How do you grip a surface that is greasy and charged at once? The site in this story, on a DUF4015 domain-containing protein from a marine sediment metagenome, was mostly helical, with leucines, isoleucines and a tyrosine lying among glutamates and an arginine. A binder had to cover the hydrocarbon without stranding those charges away from water.

Here is the target sequence: MNSPDWYSPDSIDYSSSQIIWLMPHLQDIKTGFWPPRHSEVGYSGSSKGRVINKEAKFTKPCIVAAELEVKIEKQGLDGILLEYIYSNPQNYYENVQHVANALRVPTDEIFQRMRKTLERMTQ

And here is the starting design, a 65-residue minibinder: SEKEEMRKLIEKIKKEAREALRKGDAEKMISLEQELLKIADNGEDKSYKELLAFFKSMVDRLKAQ

Folding the sequences together gives this model.
């Protein structure tokens, strides 16, 4: 289980942990919506809408999303598998098992393959 | 040449598959699987075979839903 911390847009350097953290948020980030910090959200309750896609000051999320999209595309099938596995955390185990079954390999091989894919994407 | 054009077609299919999976678009995935099958006689590499296996599995899963 990858335990996502929060990352600011300015801190993104596409480490493996950051790529994994970004995957479930990719569609929102593409529209300029950056996820709020979890601990801060708990206090204010509804700060979700504070990051809005308006003027140039919120273009950083869109740039991060565009760069991540290119990285995923360059990985071919491995990028498709990575996005399928990591974009829906609620279905993580089920999706890993599905890929393993489809390719007729043990789940450990899928985990290793995704680690190698992530490693290539950090470069 | 002909191998290069085939590779480009496969890459196009991969891009469209990502979008279809994001949307859960079963009809699009079925169409992409059929396109991929049409080029099977020209492809022998492992990457192509894995792609086809994954597409077939995903189509089966989407039809069951």
């Amino acid at each position: 289980m990858n335990s996502p911390d929060w990352y600011s847009p300015d801190s993104i350097d596409y480490s493996s942990s950051q790529i994994i953290w970004l995957m479930p948020h990719l569609q929102d980030i593409k529209t300029g919506f950056w996820p709020p910090r979890h601990s801060e959200v708990g206090y204010s309750g509804s700060s979700k809408g504070r990051v809005i896609n308006k003027e140039a000051k919120f273009t950083k999320p869109c740039i991060v999303a565009a760069e991540l999209e290119v990285k995923i595309e360059k990985q071919g099938l491995d990028g498709i598998l990575l996005e399928y596995i990591y974009s829906n955390p609620q279905n993580y185990y089920e999706n890993v098992q599905h890929v393993a079954n489809a390719l007729r390999v043990p789940t450990d091989e899928i985990f290793q393959r995704m680690r190698k894919t992530l490693e290539r994407m950090t470069q | 040449s002909e191998k290069e054009e085939m590779r480009k077609l496969i890459e196009k299919i991969k891009k469209e598959a990502r979008e279809a999976l994001r949307k859960g678009d079963a009809e699009k995935m079925i169409s992409l699987e059929q396109e991929l099958l049409k080029i099977a006689d020209n492809g022998e590499d492992k990457s192509y075979k894995e792609l086809l296996a994954f597409f077939k599995s995903m189509v089966d899963r989407l039809k069951a839903q």

Every structure here was computed, and every effect on binding was judged from those predicted complexes, with nothing measured. The binder faced the target with its first and third helices, and each mutant made a single change to the best design so far.

We began with lysine in place of the binder's Arg22. That arginine, on helix 1, lay against the target's Gln27, sat near the like charge of Lys30, and formed salt bridges with Glu69 and Glu83. The way I see it, the prediction was a large loss for binding. The mutant could not be placed reliably on the target. Lysine kept the charge, so perhaps this design depended on arginine's broad guanidinium group to span the acids.

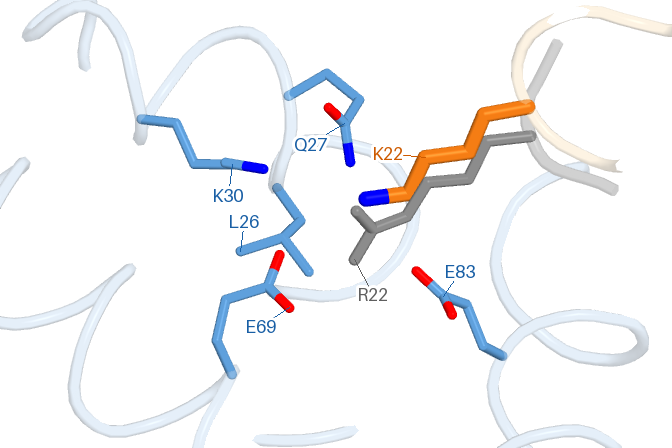
Lysine in place of Arg22, overlaid on the earlier pose near the target's Gln27, Lys30, Glu69 and Glu83, with the old side chain gray, the new one orange and target residues blue. Here and below, any dashes link polar atoms that lie close in one sampled model; the description keeps to bonds found in a majority of the models.

Next came leucine in place of Phe54, on the binder's helix 3, where the ring rested against the target's Leu81 and Tyr84. Predicted affinity fell far below that of the starting design. Again no dependable binding arrangement emerged. Leucine is hydrophobic too, which suggested that the ring's size and flat shape mattered.

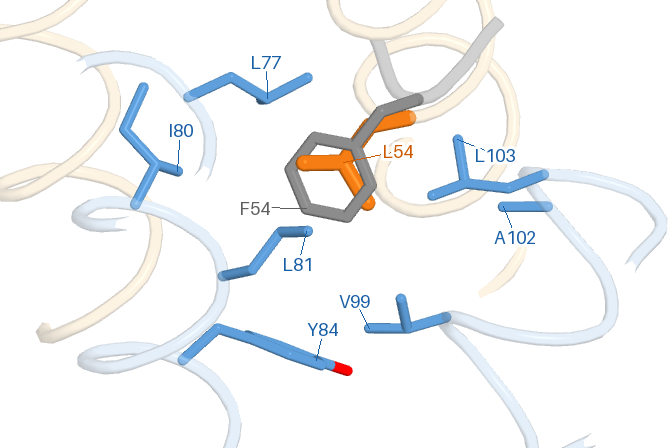
Leucine in place of Phe54, among the target's Leu77, Ile80, Leu81, Tyr84 and Val99.

Further along helix 3, we had glycine in place of Arg61, which hydrogen-bonded to the target's Tyr84 and His98 and leaned on the histidine. On this target, the model called that a probable impairment. Glycine made no lasting contact. Losing the side chain presumably cost those interactions, and glycine's flexibility may also have loosened the helix.

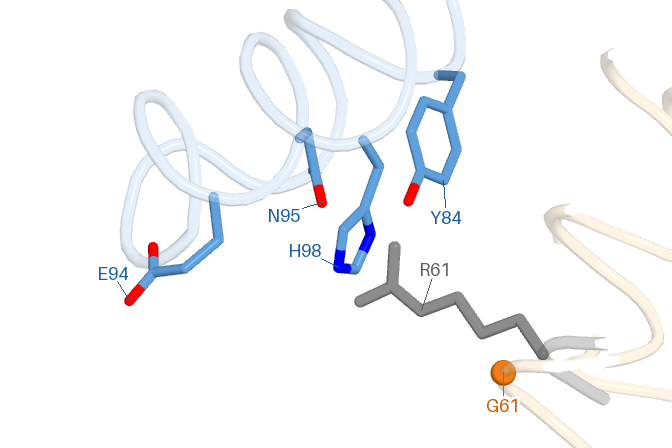
Glycine in place of Arg61, near the target's Tyr84, Glu94 and His98.

What about aspartate in place of Phe54, the ring beside the target's Leu81 and Tyr84? Relative to the starting design, predicted binding deteriorated sharply. The model found no trustworthy pose. A short carboxylate probably left the patch uncovered while forcing a charge into nonpolar surroundings.

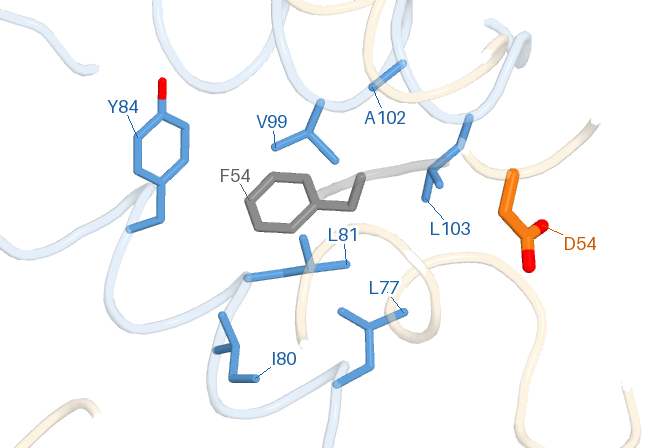
Aspartate in place of Phe54, overlaid on the earlier pose beside the target's Leu81 and Tyr84.

Back on helix 1, we had leucine in place of Arg18. This arginine paired with the target's Glu69 and Glu83 while lying across Ile72 and Ile80. I'd flag this mutant as probably much looser than the starting design. Its position on the target became uncertain. Leucine might have suited the isoleucines, but it offered the glutamates nothing, whereas arginine could serve both with its carbon stem and charged tip.

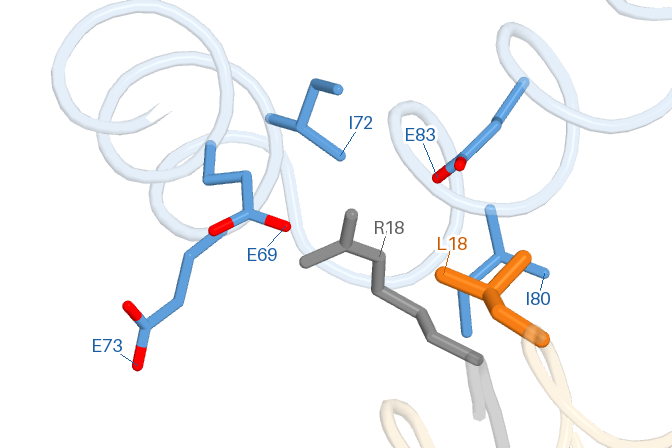
Leucine in place of Arg18, with the target's Glu69, Ile72, Ile80 and Glu83.

Then came valine in place of Leu21, a helix 1 residue that only grazed the target's Ile80. Put simply, the binder was predicted to stick less tightly. The valine did settle against the target's Tyr84, so the contacts did not explain the loss. Its branching close to the backbone may have suited the helix less well.

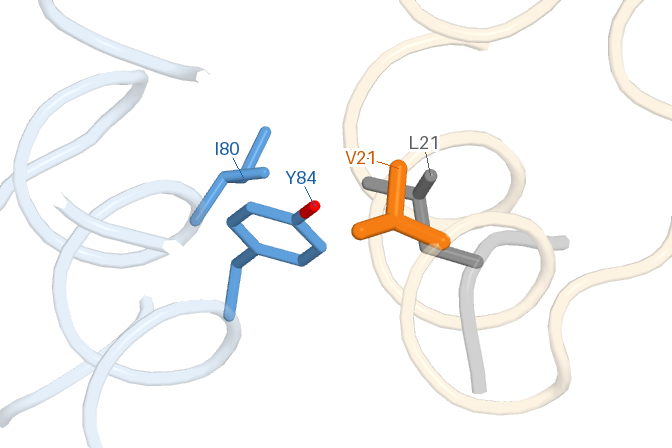
Valine in place of Leu21, near the target's Ile80 and Tyr84.

On helix 3, we had phenylalanine in place of Leu51, which just brushed the target's Leu77. As I read the prediction, this was a heavy loss for binding. The new ring found no consistent partner. The binder's Phe54 picked up the target's Val99, but its Lys14 came off Ile80, so I suspect the extra bulk disturbed how the helices sat.

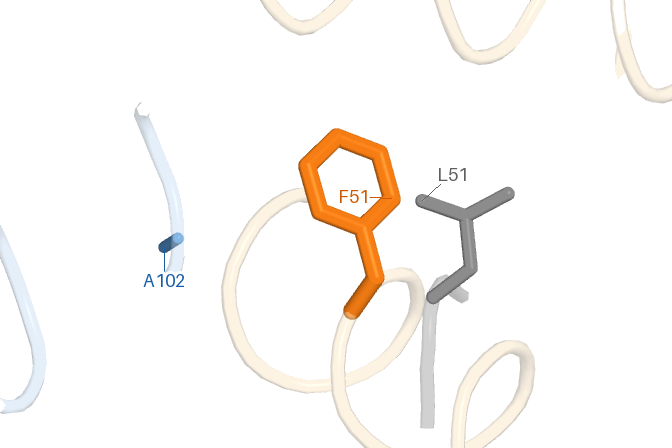
Phenylalanine in place of Leu51, with the old binder overlaid on the new pose and the target's Ala102 drawn.

One turn earlier in that helix, we had glutamate in place of Ser47, which had no regular contact with the target. Predicted affinity improved greatly, and this mutant became the best design so far. Yet the glutamate only skimmed the target's Gly76 and Leu77, too little to explain so large an effect. One possibility is that it reached toward exposed backbone amides where that loop enters a helix, a favorable spot for a negative charge.

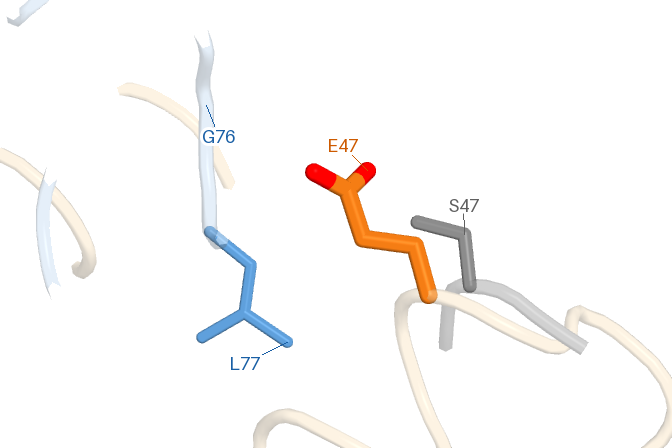
Glutamate in place of Ser47, beside the target's Gly76 and Leu77.

With Glu47 carried forward, we returned to lysine in place of Arg22, which still touched the target's Gln27, neighbored Lys30 and bridged Glu69 and Glu83. The computed verdict on this target was a probable impairment. This time a pose held: lysine stayed by Gln27 and Lys30 and paired with Glu83, but missed Glu69. Elsewhere, the binder's Arg18 gained a salt bridge to the target's Glu73, and its Lys14 left Gly76. Arginine's reach again seemed useful, though the improved background apparently cushioned the loss.

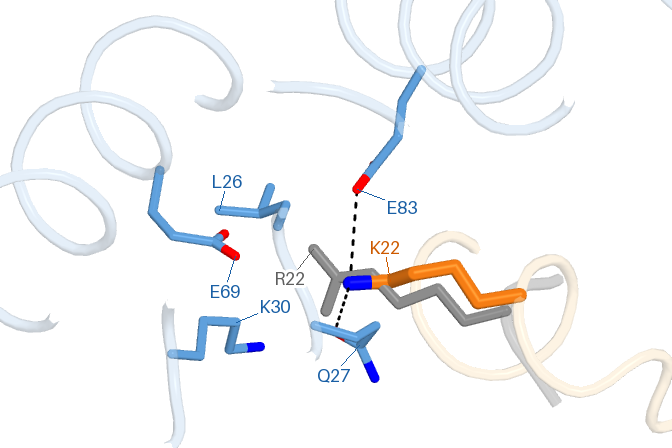
Lysine in place of Arg22 in the Glu47 design, near the target's Gln27, Lys30, Glu69 and Glu83.

Next was methionine in place of Phe54, still seated against the target's Leu81 and Tyr84. Relative to the best design so far, modelled binding deteriorated badly. Methionine touched Leu77, Leu81 and Leu103 but gave up Tyr84. The binder's Leu51 reached the target's Leu77 and its Arg61 paired with Glu94, while its Ser57 left Ala102. Those new contacts apparently could not replace a rigid ring against the tyrosine.

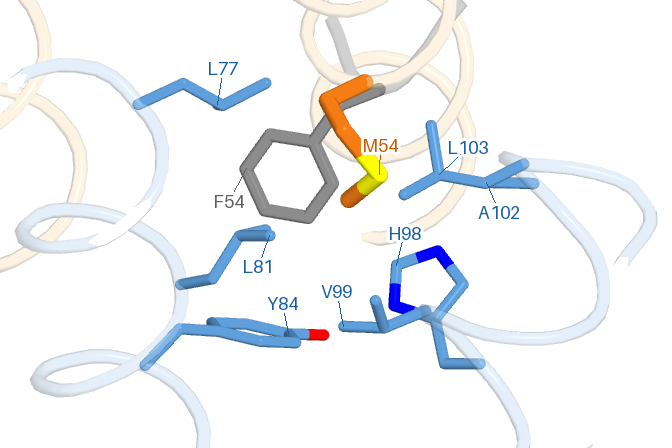
Methionine in place of Phe54, among the target's Leu77, Leu81, Tyr84 and Leu103.

Then we had methionine in place of Glu47, with its light touch on the target's Gly76 and Leu77. The model flagged this as probably far looser than the best design so far. Methionine did nestle against Leu77. Since it offered length without charge, I inferred that the carboxylate was what counted here.

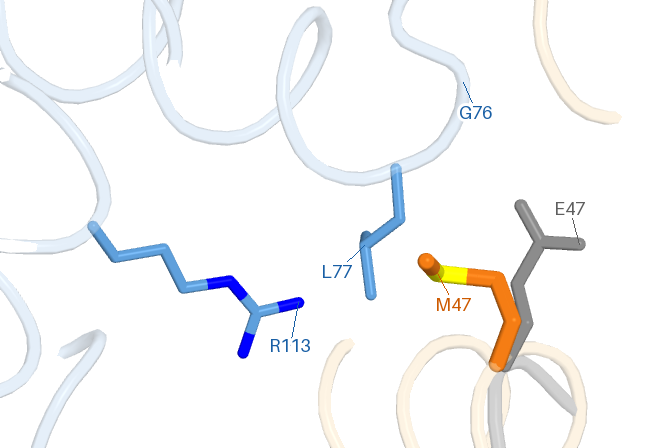
Methionine in place of Glu47, near the target's Gly76, Leu77 and Arg113.

On helix 1 came phenylalanine in place of Lys14, whose chain lay along the target's Gly76 and Ile80. In simple terms, this binder was expected to hold the target less tightly. The ring kept the same partners. The binder's Leu51 gained the target's Leu77 and its Arg61 paired with Glu94, but its Arg22 lost Glu69. These trades gave no clear explanation, although a flexible, positive side chain may be more comfortable near the target's acids.

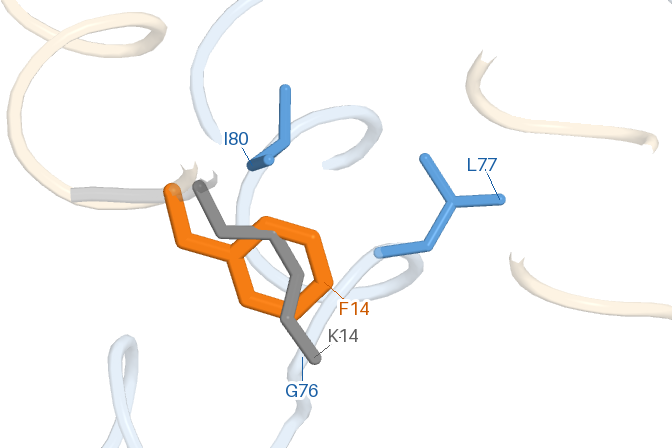
Phenylalanine in place of Lys14, against the target's Gly76 and Ile80.

Now consider glutamate in place of Met58, on helix 3, where methionine contacted the target's Tyr84 and His98. To my eye, the prediction was a gain for binding, and this became the best design so far. Glutamate stayed against Tyr84 and added a hydrogen bond to it. The binder's Leu21 also met that tyrosine and its Arg18 paired with Glu73, while its Arg22 moved away from Lys30, Glu69 and Glu83. The hydrogen bond plausibly helped, though the rearrangement may have shared in the benefit.

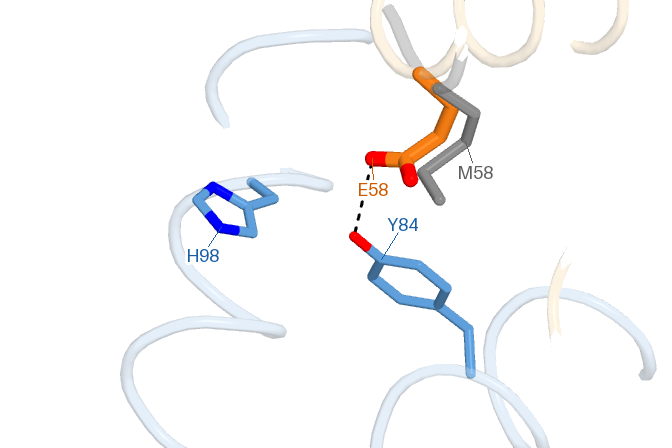
Glutamate in place of Met58, beside the target's Tyr84 and His98.

With both glutamates carried forward, we had tyrosine in place of Glu58, the residue touching and hydrogen-bonding to the target's Tyr84. Computed affinity dropped steeply from the best design so far. The ring lay against Tyr84 without the hydrogen bond. The binder's Arg18 lost Ile72 and its salt bridges to Glu69 and Glu73, though it now leaned on Glu73 and Glu83, and the binder's Glu19 paired with the target's Lys30. The bulkier residue seemed to sacrifice a polar contact and unsettle helix 1 as well.

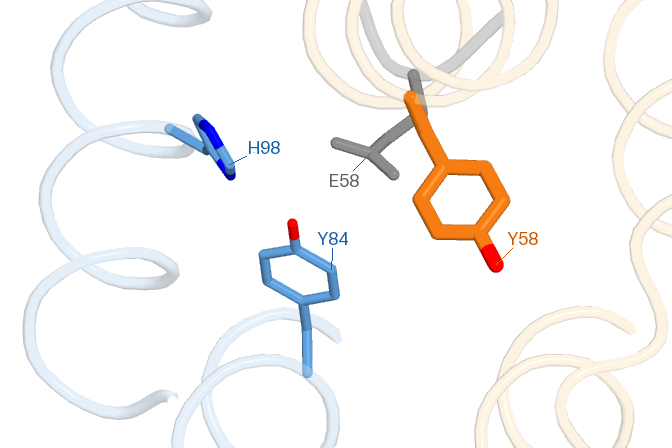
Tyrosine in place of Glu58, beside the target's Tyr84 and His98.

In this same background we revisited leucine in place of Phe54, the ring against the target's Leu81 and Tyr84. On this target, the prediction was a probable impairment, and a severe one. Leucine kept Leu81 but lost Tyr84, while the binder's Glu50 picked up Leu77. As with methionine, a nonaromatic side chain seemed unable to span the patch.

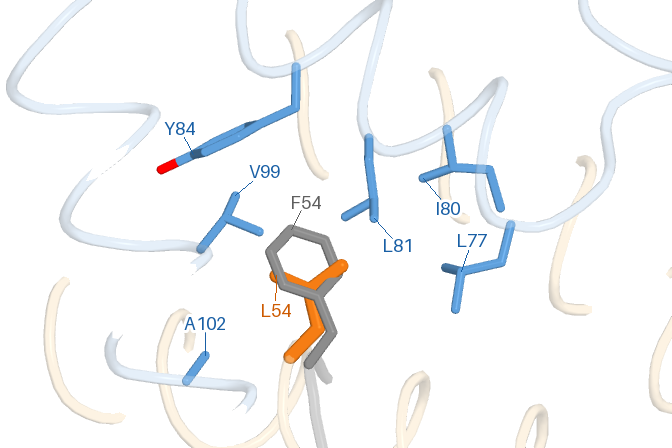
Leucine in place of Phe54 in the design carrying Glu47 and Glu58, near the target's Leu81 and Tyr84.

Next came glutamate in place of Arg18, which by then bridged the target's Glu69, Glu73 and Glu83 and lay over Ile72 and Ile80. Against the best design so far, expected binding deteriorated drastically. No credible pose remained. Reversing the charge presumably turned attraction into repulsion, and the earlier leucine suggested that even neutrality was costly.

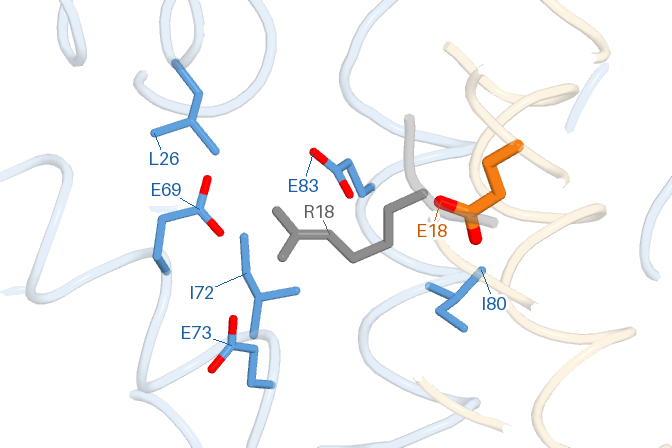
Glutamate in place of Arg18, overlaid on the earlier pose among the target's Glu69, Ile72, Glu73, Ile80 and Glu83.

On helix 3, we had valine in place of Glu50, which rested on the target's Leu103 and formed a salt bridge with Arg113. I'd mark this one as probably much looser than the best design so far. Valine hardly reached Ala102 and Leu103, and the binder shifted. Its Arg22 returned to the target's Lys30, Glu69 and Glu83, but its Lys14 lost Ile80, its Arg18 lost Glu73, and its Glu47 lost a hydrogen bond to Leu77. The bridge to Arg113 had likely helped hold the pose.

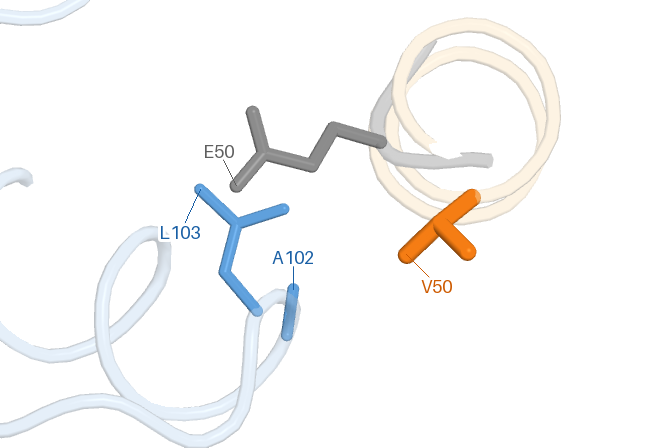
Valine in place of Glu50, with the old binder overlaid on the new pose near the target's Ala102 and Leu103.

Then came lysine in place of Glu47, which in this design lay against the target's Leu77 and hydrogen-bonded to its backbone. Put simply, the binder was predicted to stick far less tightly. Lysine merely brushed Leu77. Like methionine, it could not offer a carboxylate to a backbone amide, and serine was presumably too short to reach.

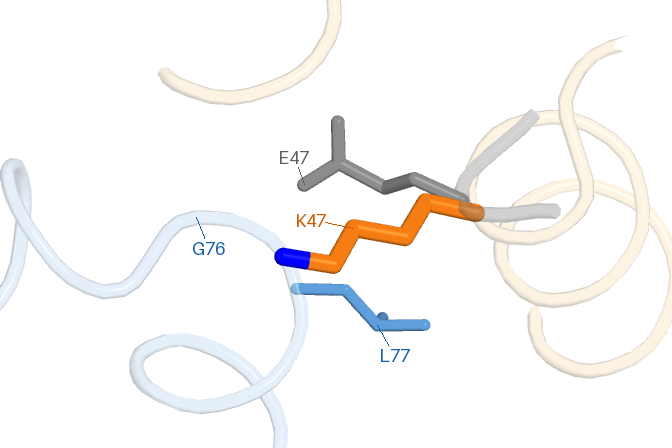
Lysine in place of Glu47, beside the target's Gly76 and Leu77.

The best design overall therefore carried glutamates in place of Ser47 and Met58. It had a confidently modelled interface and was predicted to bind far better than the start.

Here is its sequence: SEKEEMRKLIEKIKKEAREALRKGDAEKMISLEQELLKIADNGEDKEYKELLAFFKSEVDRLKAQ

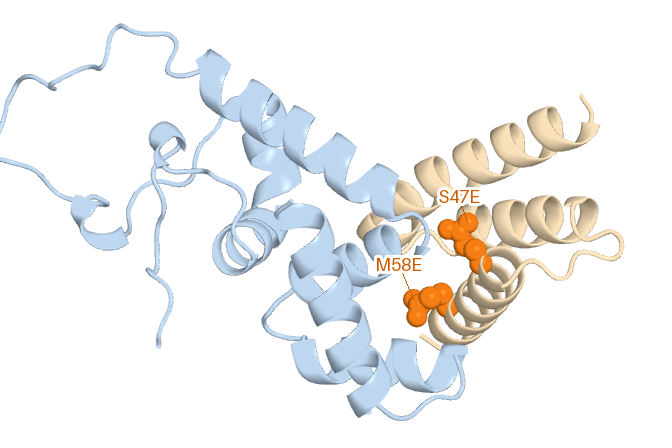
The final complex, with the target pale blue, the binder pale orange and the changed side chains, Glu47 and Glu58, as orange spheres.

So what did this target want? On the binder's helix 1, the predictions favored arginine at 18, with its stem over the target's Ile72 and Ile80 and its charge among Glu69, Glu73 and Glu83. They preferred lysine to phenylalanine at 14, leucine to valine at 21, and arginine to lysine at 22, although that arginine finally touched only the target's Gln27.

On helix 3, they favored phenylalanine at 54 against the target's Leu81 and Tyr84, flanked by glutamates: at 47 for the Leu77 backbone, at 50 for Arg113, and at 58 for Tyr84. Arginine at 61, beside the target's His98, was preferred to glycine.

The things to avoid, by these predictions, were giving up the ring at 54, removing or reversing the charges at 18 and 47, trading the glutamates at 50 and 58 for hydrophobic residues, and crowding 51 with a ring. Greasy as the site looked, the predictions favored a well-fitted aromatic surrounded by long, charged side chains with polar partners to meet.